Mutating an antibody Fv against HicB

The binder covers a mixed surface on the bacterial target, annotated as pilus assembly protein HicB: an acidic loop, an aromatic loop leading into a short strand, and one face of a helix rich in carboxylates.

Target sequence: MKPEDRYHRFVRWSDEDQCYIGYCPDLYFGGTCHGEQEEATYAELCSIVRDEIAHRLAKGEVLPKPAVRATRDLDFAAA

Starting Fv: VH: QVQLQQSDAELVKPGASVKISCKASGYNVQYFEIHWVKQKPEQGLEWIGYIILKDGTTKYNEKFKGKATLTADKSSSTAYMQLNSLTSEDSAVYFCKMEATEYWGQGTTLTVSS VL: DIVMTQSQKFMSTSLGNRVSVTCKASQNVDDDLAWFQQKPGQSPKTLIYSASNRVSGVPDRFTGSGSGTDFTLTINNVQSEDLAEYFCQQHNRSPRTFGGGTKLEIK

The predicted pose of the binder on its target:
């Protein structure tokens, strides 16, 4: 398991910017990369997160505890 | 660590133009929106727009179209804001701010005086 | 444009007290709200993002709450260094807009 696998990452549509924006809330509190294509934006987001973690570890920094998680929807079992 | 260093205060005459710089240093800065904000004494904050260093993509508050022009020099990691046809209403402190981080530039004071 | 209203322009309090700064959006902005602190003579600093998430290094006594249109920044156990102006900002829709600010004085 790579260090970045512990951090929730997602892409969502921005009405403000009329594009997709990548997020990793445990590392950045705002939007990071932008793109017209959802999958390409996610790939760029993953690259940013990998590079950020590698940079922090090289400087001897302690990585933040992963706090942001996807919500499980228990109603899936009822359906 | 991301830092934003802005150019020095300017004293200019009405009708002139000015170009304010915001040098970004740190990791991954080329991907992030660099926002510009105007603060007049006792009048609060107004959002001007943003630029992305990587490709020069801009977005403007409609109120500032024609007043402000945002440009970037990717090789020096510097964003610029040019303000045209200056009047006393443009006298303010102007901040740059990186979207993905907590940090603001130190501010650039513009004084437009006859 | 989404109007952000901070109804209290000034607040006075004593050390150790609890204060609440409010911010109301003219339409739903989801959680796309940030709180900034600006001390006299300084640039703004981000305290809270996504309505309730503290920026690293911000003391636990600062708490953001709310969603949609009604938001609150609560400062518990107010300290002398909390003398500042506090602004909210929405980034749900362009143009981004700020509240008018609330100046906190310490008596």
């Amino acid at each position: 398991m790579k260090p970045e696998d512990r951090y929730h990452r997602f892409v969502r549509w921005s009405d403000e910017d009329q594009c997709y924006i990548g997020y990793c809330p445990d590392l950045y509190f705002g939007g990071t990369c932008h793109g017209e294509q959802e999958e390409a934006t996610y790939a760029e987001l993953c690259s940013i997160v990998r590079d950020e973690i590698a940079h922090r570890l090289a400087k001897g920094e302690v990585l933040p505890k992963p706090a942001v998680r996807a919500t499980r929807d228990l109603d899936f079992a009822a359906a | 660590q991301v830092q934003l260093q802005q150019s020095d205060a300017e004293l200019v005459k009405p009708g002139a133009s000015v170009k304010i710089s915001c040098k970004a240093s740190g990791y991954n800065v080329q991907y992030f929106e660099i926002h510009w904000v105007k603060q007049k004494p006792e009048q609060g904050l107004e959002w001007i727009g943003y630029i992305i260093l990587k490709d020069g993509t801009t977005k403007y508050n409609e109120k500032f179209k024609g007043k402000a022009t945002l440009t970037a020099d990717k090789s020096s990691s510097t964003a610029y804001m040019q303000l045209n046809s200056l009047t006393s209403e443009d006298s303010a402190v102007y901040f740059c701010k990186m979207e993905a981080t907590e940090y603001w530039g130190q501010g650039t004071t513009l004084t437009v005086s006859s | 444009d989404i109007v952000m209203t901070q109804s209290q322009k000034f607040m006075s309090t004593s050390l150790g007290n609890r204060v609440s700064v409010t911010c109301k959006a003219s339409q739903n902005v989801d959680d796309d709200l940030a709180w900034f602190q600006q001390k006299p003579g300084q640039s703004p600093k981000t305290l809270i993002y996504s309505a309730s998430n503290r920026v690293s290094g911000v003391p636990d006594r600062f708490t953001g709450s709310g969603s949609g249109t009604d938001f609150t920044l609560t400062i518990n156990n107010v300290q002398s260094e909390d003398l500042a102006e506090y602004f909210c900002q929405q980034h749900n829709r362009s143009p981004r807009t700020f509240g008018g600010g609330t100046k906190l004085e310490i008596k």

All structures and binding effects here are computed, and none of the binders has been made or assayed. Numbering runs sequentially along each chain rather than by an antibody scheme. Binder residues carry VH or VL, and residues without a chain label belong to the target. Each mutant is compared with the parent sequence, the best design up to that point.

1. VH K54Y + VH A100S. The CDR-H2 lysine forms a salt bridge with E44 on the helix, and the CDR-H3 alanine rests against Y28. Predicted affinity decreases sharply. The mutant has no reliably modelled pose, so its contacts cannot be read. Losing the charge pair is a plausible cost, but the two mutations cannot be separated.

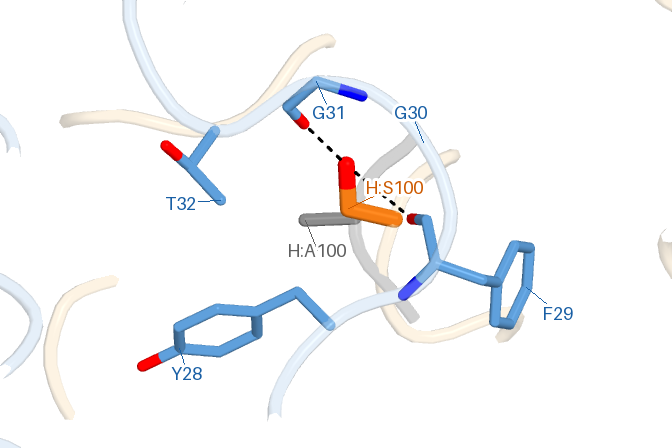
VH A100S near target Y28, F29 and G30, with the old side chain gray, the new one orange and target residues blue. Here and below, any dashes link polar atoms that lie close in one sampled model; the text follows the consensus of the predictions, so the two can differ.

2. VL S94R. This CDR-L3 serine only grazes E16 in the acidic loop. The mutant comes out far ahead in the prediction and becomes the parent sequence. Arginine lies along E16, forming a salt bridge and hydrogen bonds that involve both backbones. A long, positive side chain appears to suit this loop, outweighing a lost hydrogen bond from VH K59 to E16.

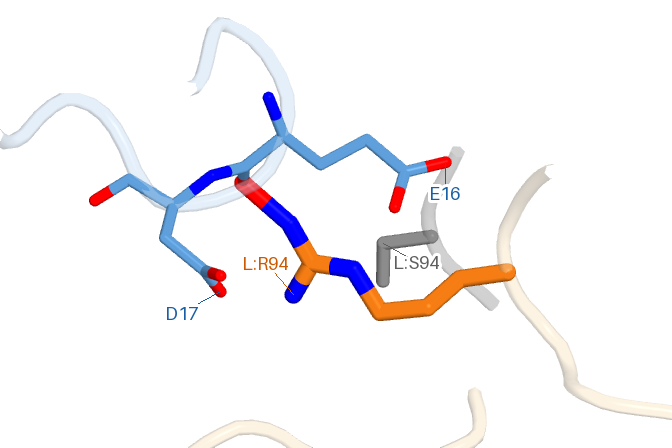
VL S94R beside target E16 and D17.

3. VH F32L + VL S56K. The CDR-H1 phenylalanine touches Y28, T32 and I48, while the CDR-L2 serine just reaches F29. The pair falls far behind in the prediction. Leucine keeps Y28 and T32 but loses I48, and lysine merely brushes V62. VH Y50 also lets go of D17. The smaller leucine may fill the space between loop and helix less well, though either mutation could contribute.

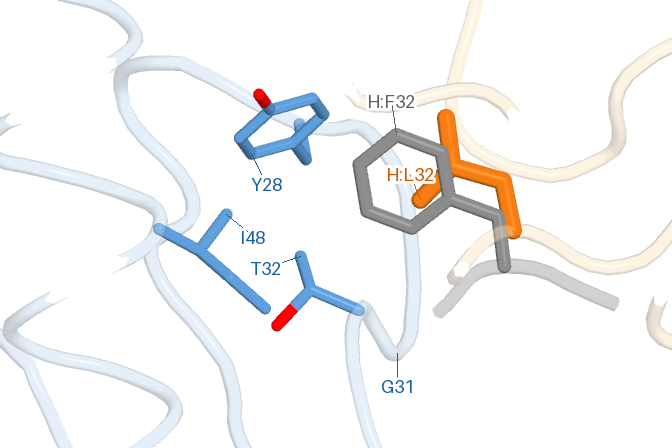
VH F32L among target Y28, T32 and I48.

4. VH N28Q + VH Y31F. In CDR-H1, the asparagine hydrogen-bonds to Y28 and the I48 backbone, and the tyrosine lies against C33, E44 and I48. A large decrease in predicted affinity follows. Glutamine holds I48 but loses the Y28 bond, and phenylalanine touches only I48. The longer amide might displace the CDR, but neither mutation is tested alone.

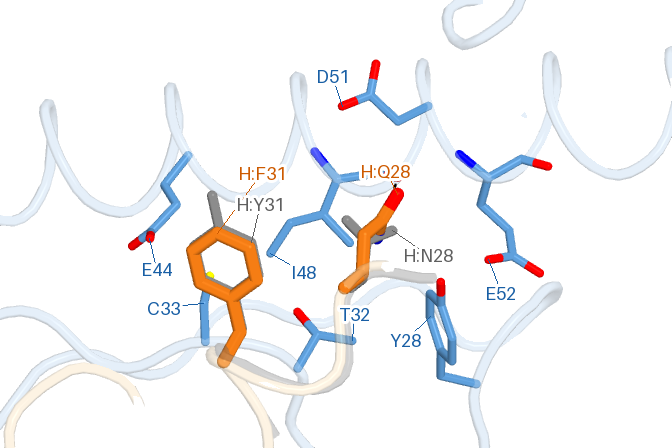
VH N28Q + VH Y31F with target Y28, C33, E44 and I48.

5. VH Y50R + VH A100G. The CDR-H2 tyrosine hydrogen-bonds to D17 and contacts H34. The alanine touches Y28 and makes a backbone hydrogen bond with F29. Predicted affinity increases, and both mutations enter the parent sequence. Arginine forms a salt bridge with D17, glycine keeps the backbone bond, and VH Y27 gains a hydrogen bond to E52. More positive charge at the acidic loop is a likely benefit, although glycine may also help CDR-H3 settle.

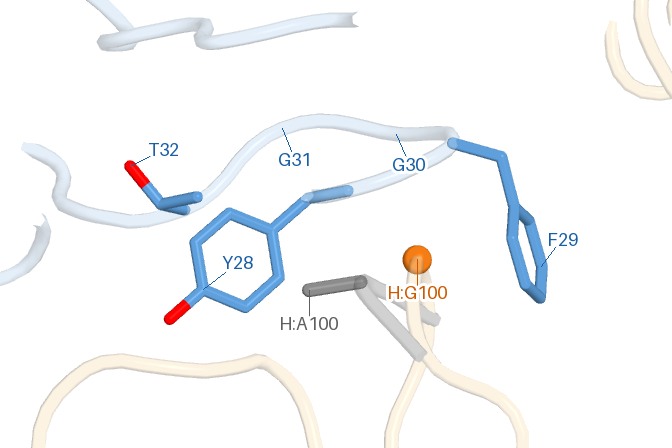
VH A100G beside target Y28, F29 and G30.

6. VH G100Q. The glycine meets F29 through its backbone alone. This mutant comes out far behind in the prediction. Glutamine keeps that bond, touches Y28 and hydrogen-bonds to the G31 backbone, but CDR-H1 contacts rearrange, with losses at C33 and I48. Fitting a long side chain here may disturb the neighboring interface.

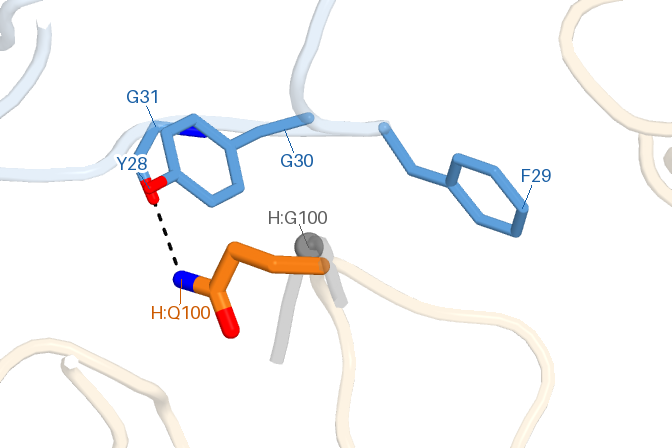
VH G100Q with target Y28, F29 and G31.

7. VH Y31N + VH T101I. The tyrosine spans C33, E44 and I48, and the CDR-H3 threonine touches Y28. Predicted affinity decreases steeply. Isoleucine still meets Y28, but asparagine reaches only I48, and VH Y27 and VH N28 lose hydrogen bonds to the helix. Removing the ring seems the likelier cause, though it is not isolated.

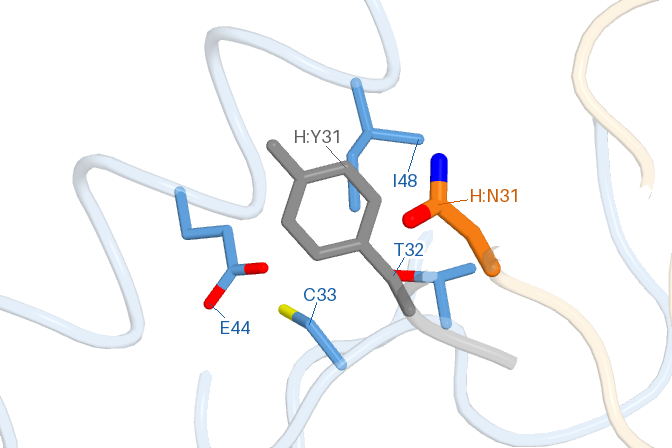
VH Y31N facing target C33, E44 and I48.

8. VL R93N. This CDR-L3 arginine makes only marginal contact with E16. The prediction puts the mutant behind the parent sequence. Asparagine is just as peripheral, so local contacts do not explain the result. Weaker long-range attraction to the acidic loop is one possibility.

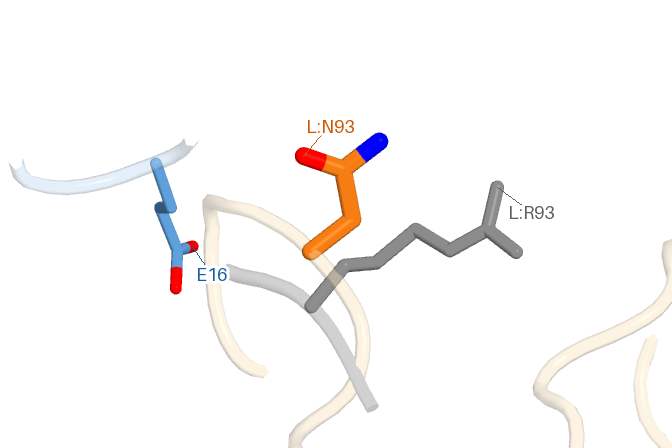
VL R93N near target E16.

9. VH E33R. The CDR-H1 glutamate rests on H34 and hydrogen-bonds to it, while sitting close to the like-charged D17. Predicted affinity decreases by a wide margin. Arginine makes no salt bridge with D17, instead reaching I21 and the backbones of G31 and T32. The glutamate's hold on H34 is probably worth more than relief from charge repulsion.

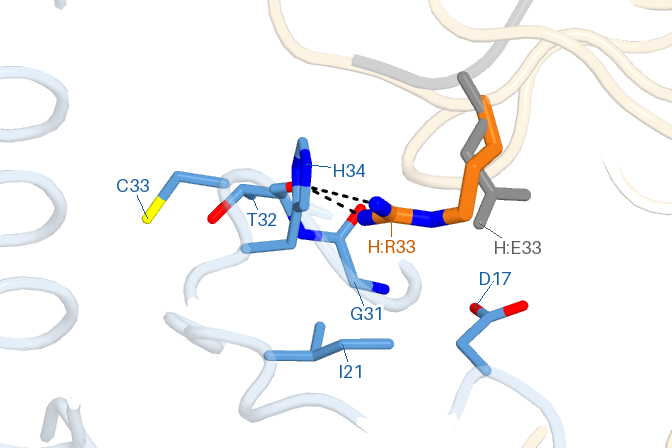
VH E33R among target D17, I21, G31, T32 and H34.

10. VL R96Y. The arginine, in CDR-L3, forms a salt bridge with E16. The mutant comes out behind in the prediction. Tyrosine hydrogen-bonds to the same glutamate and other contacts are unchanged, which suggests that a neutral donor cannot fully replace the charge.

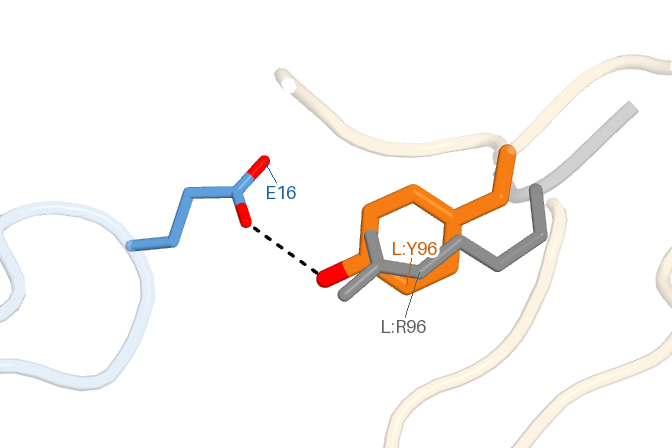
VL R96Y beside target E16.

11. VH N28G + VH I34M. The asparagine lies against I48 and bonds to its backbone, whereas the isoleucine, also in CDR-H1, has no lasting target contact. Together they fall far behind in the prediction. Neither new residue engages the target steadily, and VH Y27 loses its bond to E52. Glycine probably removes an anchor and loosens the CDR, though methionine could act within the Fv.

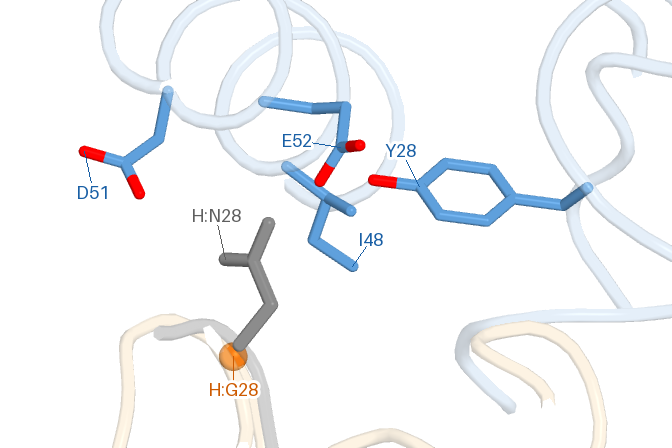
VH N28G with target Y28, I48, D51 and E52.

12. VH F32M. The phenylalanine sits among Y28, T32 and I48. Predicted affinity decreases greatly. Like leucine, methionine keeps the first two contacts and misses I48. Hydrogen bonds to E52 and E16 also disappear elsewhere. This single mutation suggests that the site needs the ring's shape as well as its hydrophobicity.

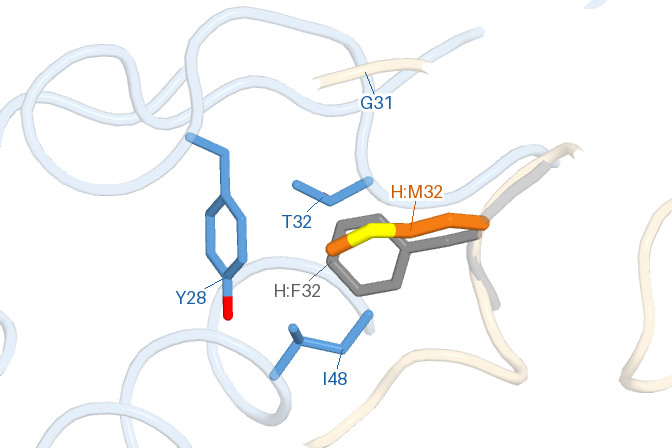
VH F32M among target Y28, T32 and I48.

13. VH Y31F + VL Y49T. The VH tyrosine covers C33, E44 and I48, and the VL framework tyrosine leans on F29. The mutant comes out ahead in the prediction and is the new parent sequence. Phenylalanine keeps all three contacts this time, while threonine touches F29 and adds a hydrogen bond to its backbone. The gain cannot be assigned to either, but the VH Y31 hydroxyl looks dispensable, which casts suspicion on VH N28Q in mutant 4.

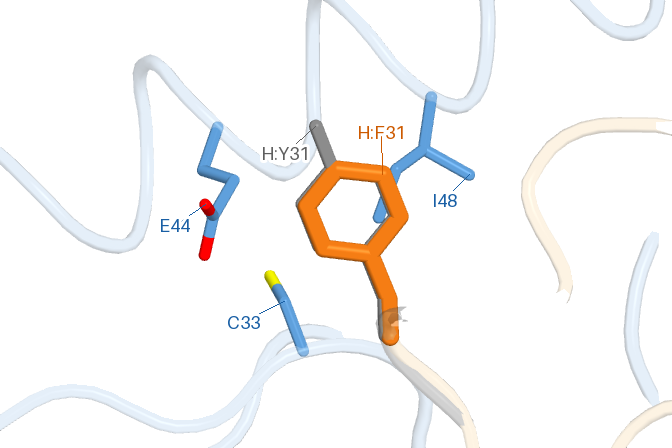
VH Y31F facing target C33, E44 and I48.

14. VH F31V. The ring bridges C33 on the strand and E44 and I48 on the helix. Predicted affinity decreases sharply. Valine retains only I48, and VH Y27 and VH N28 lose their helix hydrogen bonds, as in mutant 7. A short side chain, polar or not, seems unable to span this gap.

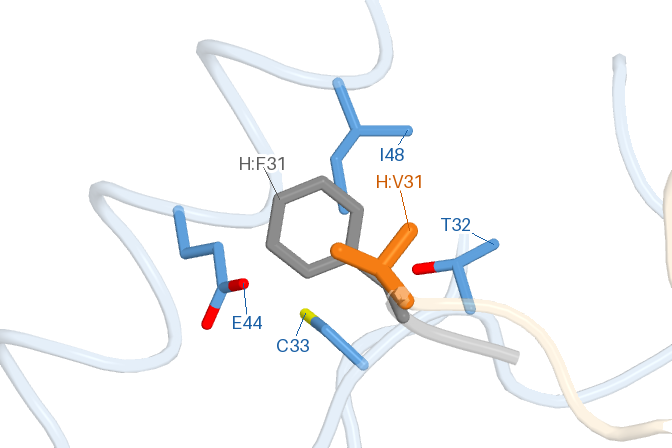
VH F31V with target C33, E44 and I48.

15. VL T49Y + VL R94S. Both mutations restore starting residues. The threonine holds F29, and the arginine now forms salt bridges with both E16 and D17. The double reversion comes out behind in the prediction. Tyrosine contacts Y28 and F29 and bonds to the P25 backbone, but serine scarcely reaches E16. Given mutant 2, losing arginine is the likely cost, even though VH K59 picks up a salt bridge with E16.

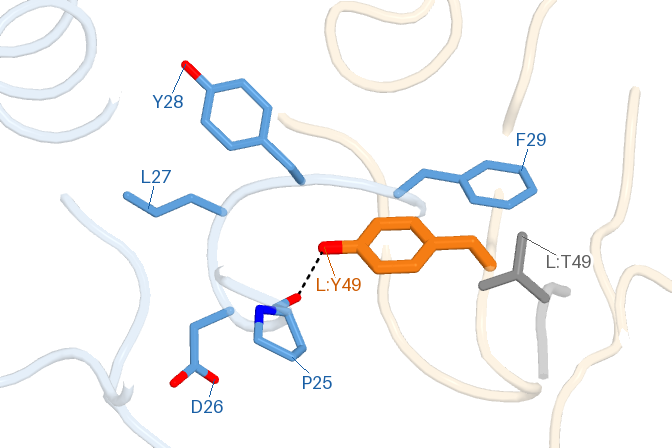
VL T49Y near target P25, Y28 and F29.

The best design is mutant 13, which carries VH Y31F + VH Y50R + VH A100G + VL Y49T + VL S94R. It comes out far ahead of the starting Fv in the prediction, with a confidently modelled interface.

Final Fv: VH: QVQLQQSDAELVKPGASVKISCKASGYNVQFFEIHWVKQKPEQGLEWIGRIILKDGTTKYNEKFKGKATLTADKSSSTAYMQLNSLTSEDSAVYFCKMEGTEYWGQGTTLTVSS VL: DIVMTQSQKFMSTSLGNRVSVTCKASQNVDDDLAWFQQKPGQSPKTLITSASNRVSGVPDRFTGSGSGTDFTLTINNVQSEDLAEYFCQQHNRRPRTFGGGTKLEIK

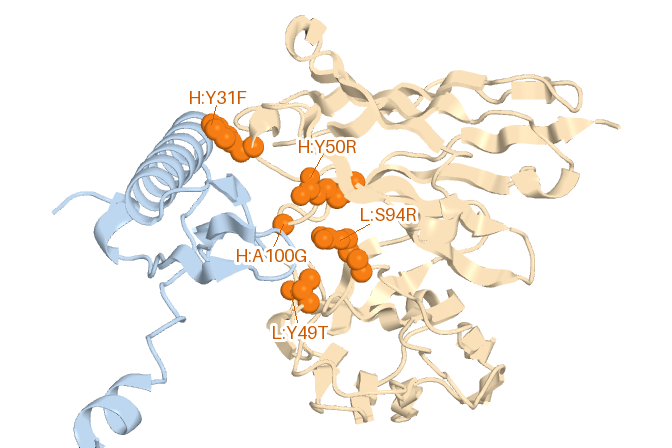
The final complex, with the target pale blue, the binder pale orange and side chains that differ from the start as orange spheres.

At the target's acidic loop, the predictions favor positive charge. VL R94, facing E16 and D17, has the clearest support, and VH R50 adds a salt bridge to D17. Neutral replacements for VL R93 and VL R96 lower predicted affinity, although neither arginine is a steady contact in the final model. The preference does not extend to VH E33, where the glutamate that bonds to H34 is favored over arginine.

Along the strand and helix, the predictions favor aromatic rings at VH 31 and VH 32, with VH Y27 against E52 and H55. They also support keeping VH N28 on I48 and VH K54 on E44, though only through paired mutations. Around F29, the favored design makes backbone hydrogen bonds through two small residues, VH G100 and VL T49, each introduced alongside another mutation. The changes to avoid are non-aromatic residues at VH 31 or VH 32 and a long side chain at VH 100, even one that adds contacts of its own.